# Nanobody variants against a Brevundimonas OmpR family regulator

The target was a DNA-binding response regulator of the OmpR family from Brevundimonas, possibly a single domain of it. The site comprised a strand near its N-terminus and an adjacent helix, engaged by a 118-residue nanobody.

Target sequence: MENYLAAILTPAGKRRLDLTLTEFRILAHMVRTPLRVFSRSEIMQACFPNQSVLERTIDSHVSHLRRKLDAADAAGLLTNVRGVGYRLEAEV

Starting nanobody: EVQLQESGGGLVQAGGSLRLSCAASGSTFSRYVMGWYRQAPGKQREVVAVIAHDGSTNYVDSVKGRFTISRDNAKNTVYLQMNSLKPEDTAVYYCNVLQLFLSEGGEWGKGTLVTVSS

Predicted complex (target, then binder):
Amino acid sequence: MENYLAAILTPAGKRRLDLTLTEFRILAHMVRTPLRVFSRSEIMQACFPNQSVLERTIDSHVSHLRRKLDAADAAGLLTNVRGVGYRLEAEV
Amino acid sequence: EVQLQESGGGLVQAGGSLRLSCAASGSTFSRYVMGWYRQAPGKQREVVAVIAHDGSTNYVDSVKGRFTISRDNAKNTVYLQMNSLKPEDTAVYYCNVLQLFLSEGGEWGKGTLVTVSS
Repeated sequence: MENYLAAILTPAGKRRLDLTLTEFRILAHMVRTPLRVFSRSEIMQACFPNQSVLERTIDSHVSHLRRKLDAADAAGLLTNVRGVGYRLEAEV
Repeated sequence: EVQLQESGGGLVQAGGSLRLSCAASGSTFSRYVMGWYRQAPGKQREVVAVIAHDGSTNYVDSVKGRFTISRDNAKNTVYLQMNSLKPEDTAVYYCNVLQLFLSEGGEWGKGTLVTVSS
């Protein structure tokens, strides 16, 4: 359920981001250290503690979050570092 | 859309405590993820803590266990309880919705200055 509202500042203005709980947890964790590459294992442990979660499940949630960012004119803010993990850029 | 007013800052000795308040008005405060941010002299504004409408929180590692973010949706207010303060916590503290691009974009209040002396 998408009930976690955040904002994203773009050159065209402020946009709303309506996040699921999982997307909020991922984003909230990554905004703490912009530009750091977070492995899938790190995201799993931070966002799904004490759970057996497949890495594919993480990729699905990040894919949904990236699509929301693309729709808010923030393409490129959340990047895949091939073979390593995901990174939140400081700006687009 | 959301108008914010920070208060509660001041001068405190290391090890001390302060409680910051953020009064919000305007649009639907209770729907937004809210955050406290800080900007030390010569540094970029950074997130300190965030809180969702359901009470879910996240903290930067440097304040975890010392700072507590809370909200009162009936009063449209967000709080930051700061305990065990250190000189490196010295900064202007700001409240806002959770937003990306923490630099010069967007509308920020004047903030509230917290100075921690050794």

All structures and binding changes were computed, and none was checked by experiment. Numbering runs sequentially along each chain and follows no antibody scheme. Each mutant was compared with the baseline, the best design up to that point.

## 1. Binder position 31, CDR1

Swapping arginine 31 to aspartate was predicted to hurt binding severely. Arg31 had packed on target Leu5 and shared a backbone hydrogen bond with it, but lay near the like-charged target Arg16. The charge reversal left no reliable pose, suggesting that the long side chain's packing mattered more than the repulsion.

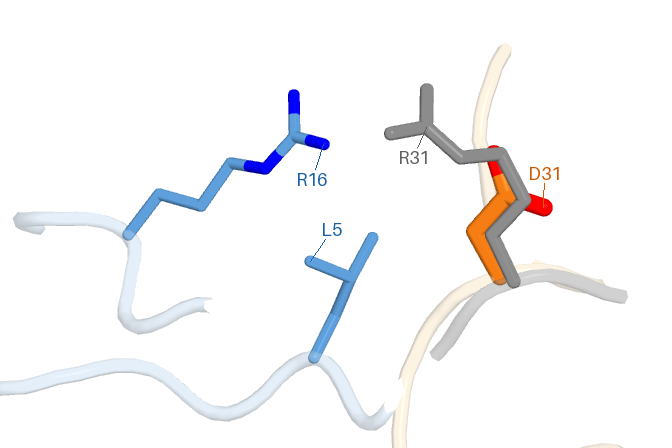
Arginine 31 to aspartate near target Leu5 and Arg16, with the old side chain gray, the new one orange and target residues blue. The close-ups each come from a single predicted structure, whose polar contacts are dashed; the text follows the consensus of the predictions, so the two can differ.

## 2. Binder position 101, CDR3

Predicted binding improved after phenylalanine 101 to glycine. The ring had packed on target Ile8, Leu9, Leu77, Glu91 and Val92, whereas glycine only grazed the surface. Binder Leu100, however, gained a backbone hydrogen bond to target Leu9, so removing the ring may have let the loop settle along the strand. This mutant became the baseline.

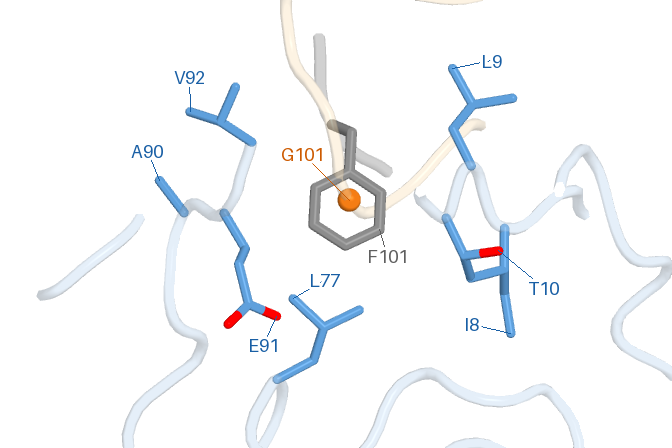
Phenylalanine 101 to glycine near target Ile8, Leu9, Leu77 and Glu91.

## 3. Binder position 33, CDR1

With valine 33 changed to tryptophan, expected binding was sharply reduced. Val33 had rested on target Tyr4 and Phe24, its backbone hydrogen-bonded to target Leu5. The mutant could not be placed with confidence, probably because the indole was too large for this space.

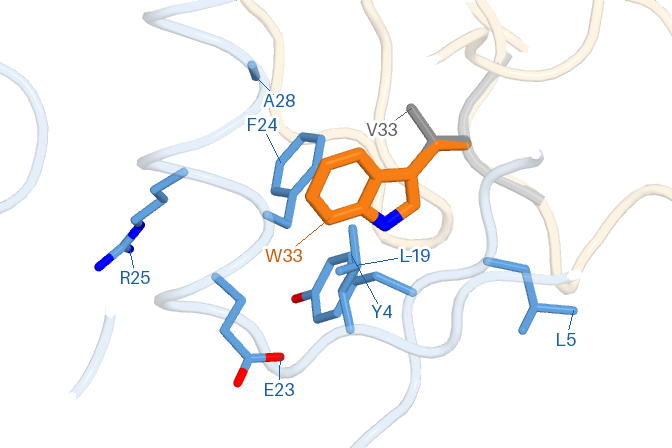
Valine 33 to tryptophan, overlaid on the baseline pose near target Tyr4, Leu5 and Phe24.

## 4. Binder position 33, CDR1

Valine 33 to proline appeared very damaging to modelled binding. No dependable pose emerged. Proline lacks an amide hydrogen and restricts the backbone, either of which could have disrupted pairing with target Leu5.

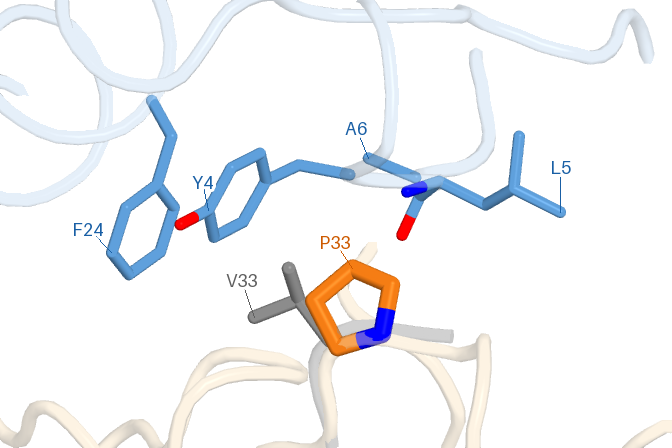
Valine 33 to proline, overlaid on the baseline pose near target Tyr4, Leu5 and Phe24.

## 5. Binder position 100, CDR3

Predicted binding rose after leucine 100 to isoleucine. The residue kept its backbone bonds to target Ala7 and Leu9 and its packing on Leu27 and Leu77, and added target Ile8. Binder Ser56 also gained contact with target Phe24. Beta-branched side chains favor extended backbones, which plausibly suited this strand pairing. The swap was carried forward.

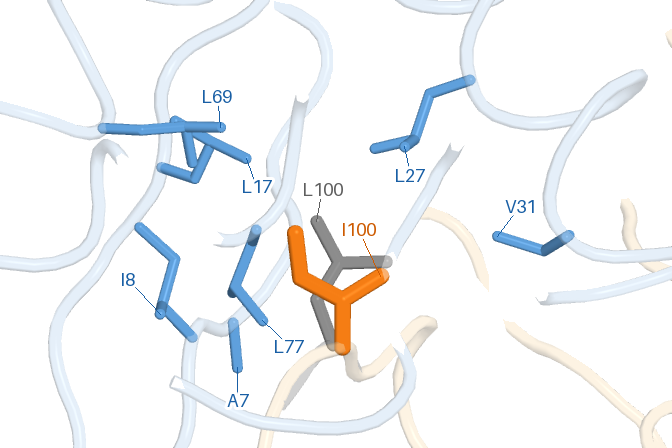
Leucine 100 to isoleucine near target Ala7, Ile8, Leu27 and Leu77.

## 6. Binder position 52, CDR2

With alanine 52 changed to isoleucine, computed binding fell steeply. Both residues packed on target Tyr4 and Phe24, but binder Asp54 and Ser56 lost their respective packing on those rings. The extra bulk may have pushed CDR2 outward.

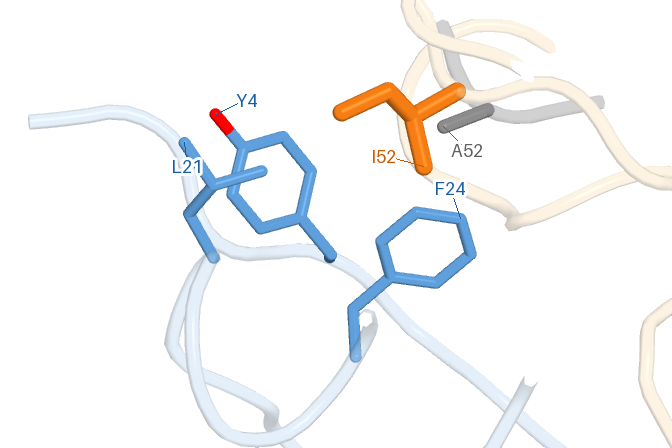
Alanine 52 to isoleucine near target Tyr4 and Phe24.

## 7. Binder position 101, CDR3

Glycine 101 to leucine was predicted to weaken binding greatly. Leucine packed on target Ile8, Leu77 and Glu91, but binder Ile100 lost its backbone bond to target Leu9. As with phenylalanine, hydrophobic packing here seemed to come at the expense of strand pairing.

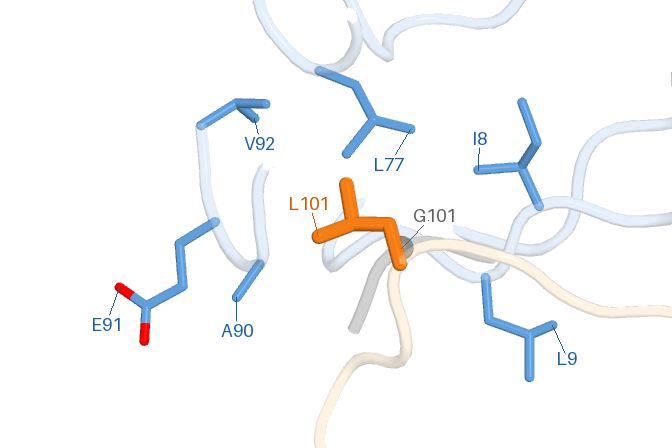
Glycine 101 to leucine near target Ile8, Leu9, Leu77 and Glu91.

## 8. Binder positions 33, 52, 58 and 97

After valine 33 to phenylalanine, alanine 52 to methionine, asparagine 58 to lysine and valine 97 to alanine, modelled binding deteriorated drastically. Asn58 had packed on target Ala28, while Val97 had made only marginal contact. No credible pose remained. Crowding of target Tyr4 and Phe24 by the first two swaps was plausible, but none was isolated.

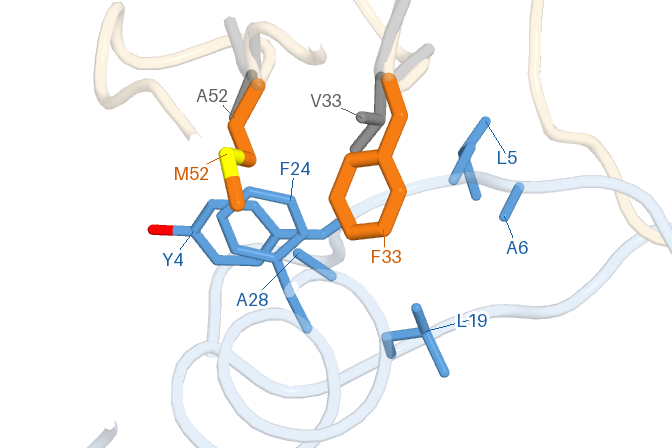
Valine 33 to phenylalanine and alanine 52 to methionine, overlaid on the baseline pose near target Tyr4 and Phe24.

## 9. Binder position 54, CDR2

With aspartate 54 changed to glutamate, expected binding was maintained. Both carboxylate residues hydrogen-bonded to and packed on target Tyr4, so the extra methylene was apparently tolerated. The baseline stood.

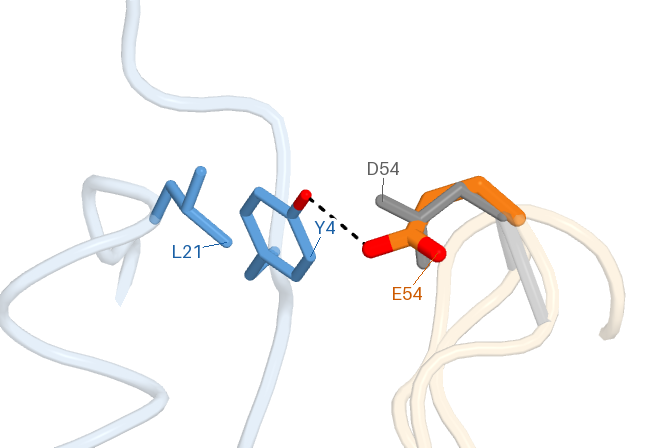
Aspartate 54 to glutamate near target Tyr4 and Leu21.

## 10. Binder position 102, CDR3

Leucine 102 to proline appeared neutral for predicted binding. Proline kept packing on target Leu9 and reached Glu91, but lost the backbone bond to Leu9 and the contacts with Thr10 and Pro11. The contacts did not explain why these losses were tolerated. The swap was not retained.

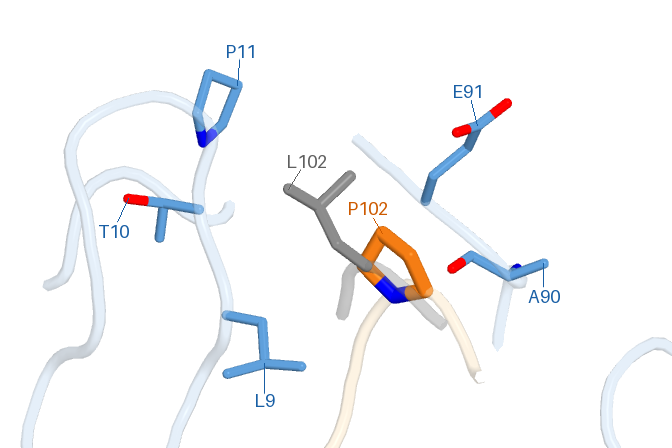
Leucine 102 to proline near target Leu9, Thr10, Pro11 and Glu91.

## 11. Binder position 100, CDR3

Computed binding worsened greatly after isoleucine 100 to asparagine, and the pose became uncertain. Isoleucine had lain against target Ile8, Leu27 and Leu77, a hydrophobic patch that probably offered a polar amide little compensation for shedding water.

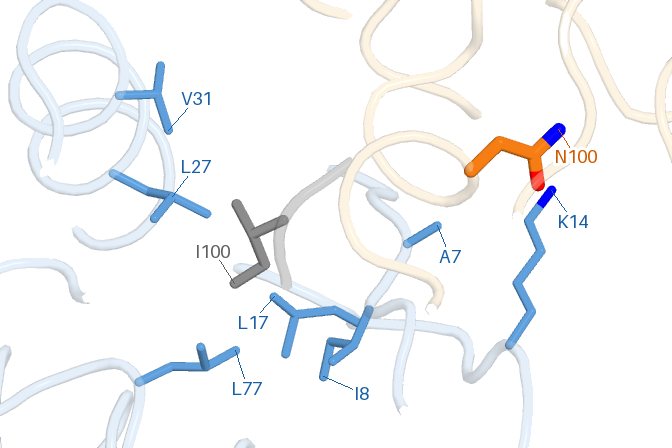
Isoleucine 100 to asparagine, overlaid on the baseline pose near target Ile8, Leu27 and Leu77.

## 12. Binder positions 31, 32, 54 and 102

With arginine 31 to lysine, tyrosine 32 to isoleucine, aspartate 54 to serine and leucine 102 to phenylalanine applied, expected binding was much reduced. The original residues had contacted the target from Tyr4 to Ala6 and from Leu9 to Pro11. The mutant had no trustworthy pose, and no single swap could be blamed.

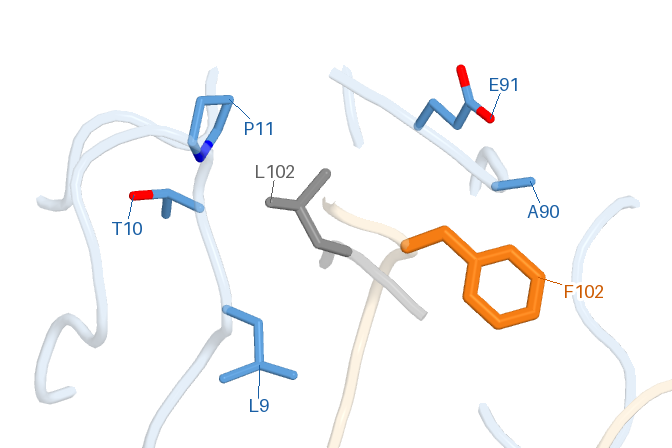
Leucine 102 to phenylalanine near target Leu9, Thr10 and Pro11.

## 13. Binder position 33, CDR1

Valine 33 to aspartate was predicted to impair binding badly. No stable placement was found, perhaps because a charge would be buried against target Tyr4 and Phe24. Together with tryptophan and proline, this suggested a need for a compact, nonpolar residue able to pair through its backbone.

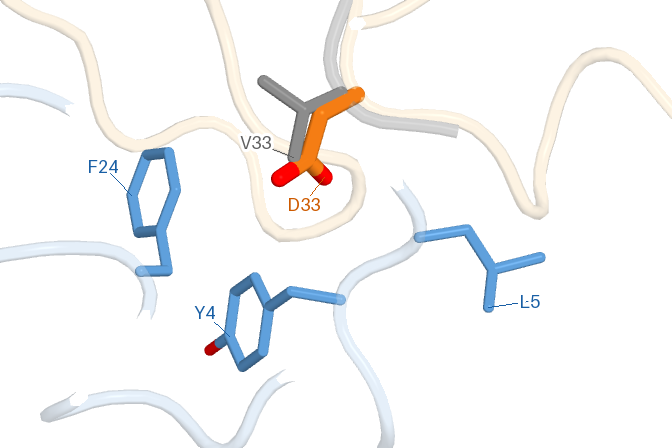
Valine 33 to aspartate, overlaid on the baseline pose near target Tyr4, Leu5 and Phe24.

## 14. Binder position 101, CDR3

Modelled binding declined steeply after glycine 101 to tryptophan. The indole packed only on target Leu9, while binder Ser56 left target Phe24 and binder Val47 reached target Arg32. A bulky hydrophobe again seemed to fit poorly, although these contacts hardly explained so large a drop.

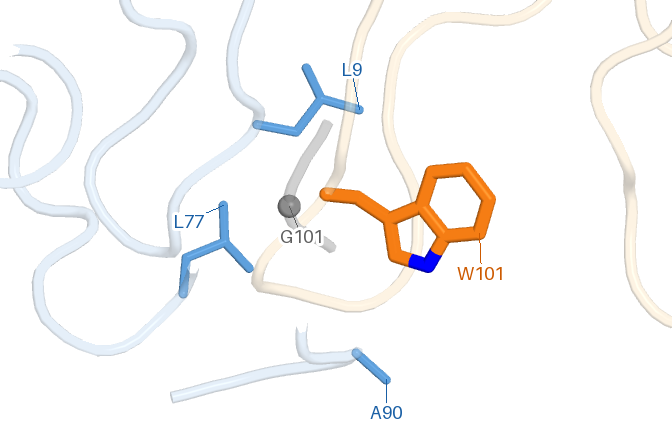
Glycine 101 to tryptophan near target Leu9, Leu77 and Ala90.

## 15. Binder position 98, CDR3

With leucine 98 changed to tryptophan, predicted binding was reduced. Tryptophan kept the backbone bond to target Ala7 and the packing on Ala6 and Val31, and added Phe24, Leu27 and Ala28. However, binder Val47, Ser56 and Ile100 lost target Val31, Phe24 and Leu77, respectively, suggesting that the ring displaced its neighbors.

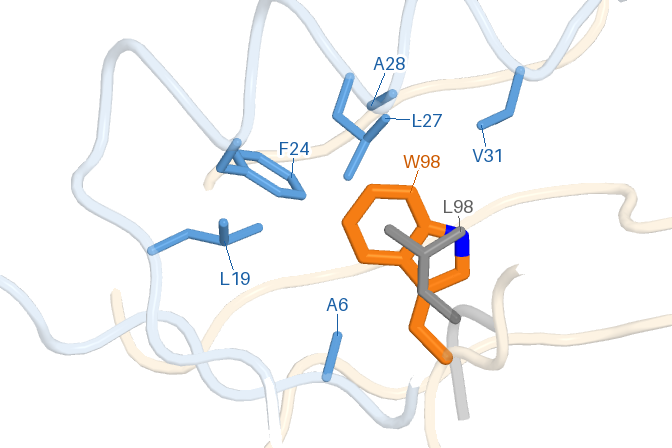
Leucine 98 to tryptophan near target Ala6, Phe24, Leu27 and Val31.

## 16. Binder positions 54, 58, 101 and 102

Aspartate 54 to glutamate, asparagine 58 to leucine, glycine 101 to lysine and leucine 102 to glycine were together predicted to help binding. Glu54, neutral when tried alone, still engaged target Tyr4. Leu58 extended the packing from target Ala28 to His29 and Arg32. Lys101 packed on target Leu9 and Glu91 and formed a backbone bond with the latter, whose charge may have suited it.

Gly102 gave up side-chain packing but kept the backbone bond to target Leu9, and binder Ser103 gained a hydrogen bond to the backbone of target Thr10. Binder Ser56 and Ile100 lost target Phe24 and Leu77, respectively, so those contacts appeared dispensable. No single swap could be credited, and all four entered the baseline.

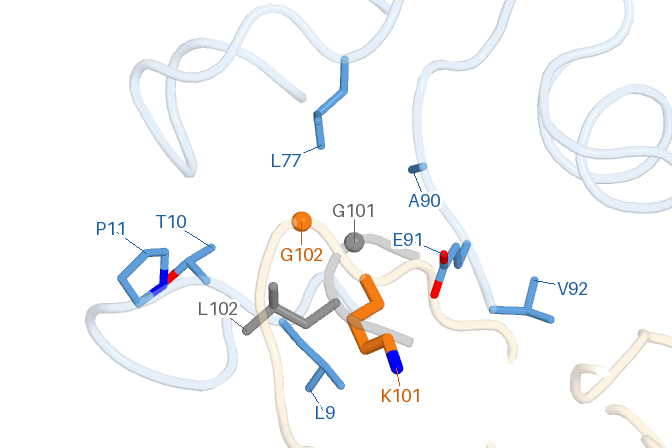
Glycine 101 to lysine and leucine 102 to glycine near target Leu9, Thr10 and Glu91.

## 17. Binder position 98, CDR3

Computed binding deteriorated severely after leucine 98 to valine, leaving no convincing pose. Leucine had spanned target Ala6 and Phe24, and valine was perhaps too short to do so. With tryptophan also unfavorable, the position seemed to need an intermediate size.

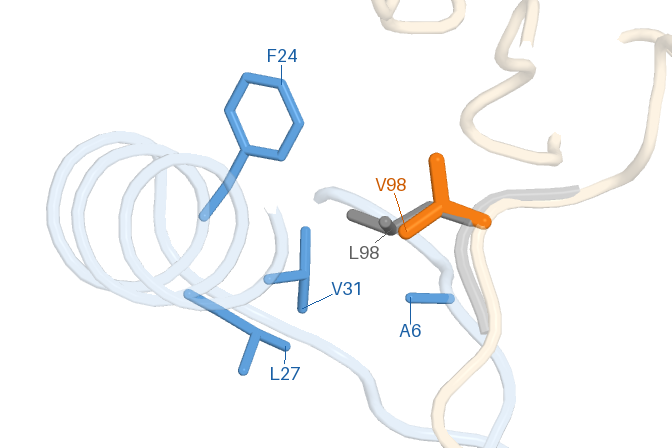
Leucine 98 to valine near target Ala6, Phe24, Leu27 and Val31.

## The final design and the target's preferences

Mutant 16 was the best overall, with a confidently modelled interface and far better predicted binding than the start. It differed from the start at Glu54, Leu58, Ile100, Lys101 and Gly102.

Final nanobody: EVQLQESGGGLVQAGGSLRLSCAASGSTFSRYVMGWYRQAPGKQREVVAVIAHEGSTLYVDSVKGRFTISRDNAKNTVYLQMNSLKPEDTAVYYCNVLQIKGSEGGEWGKGTLVTVSS

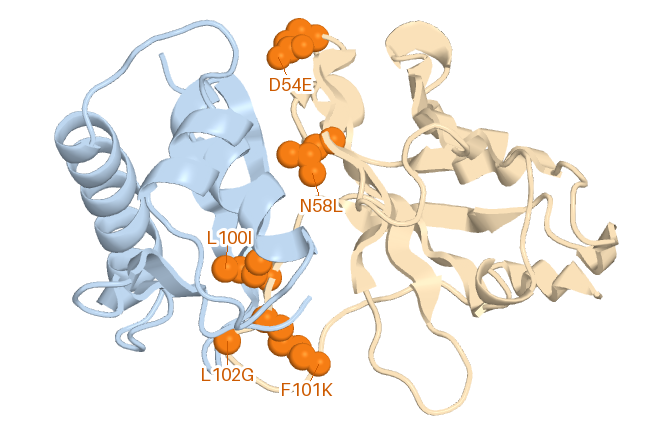
The final complex, with the target pale blue, the binder pale orange and side chains differing from the start as orange spheres.

The predictions favored backbone pairing along the target strand: binder positions 31 and 33 with Leu5, 98 with Ala7, 100 with Ala7 and Leu9, and 102 with Leu9. The preferred binder side chains were arginine over aspartate at 31, compact valine and alanine at 33 and 52 against target Tyr4 and Phe24, leucine at 98, and isoleucine at 100 against target Ile8 and Leu27. Either acidic residue served at 54, and framework Asp61 formed a salt bridge with target Arg32 in both the starting and final designs. Position 101 suited glycine, while Leu58, Lys101 and Gly102 were supported only in combination.

The predictions disfavored added bulk at binder positions 33, 52 and 98, proline or aspartate at 33, a shorter residue at 98, a polar one at 100, and large hydrophobes at 101, even where a swap added contacts of its own.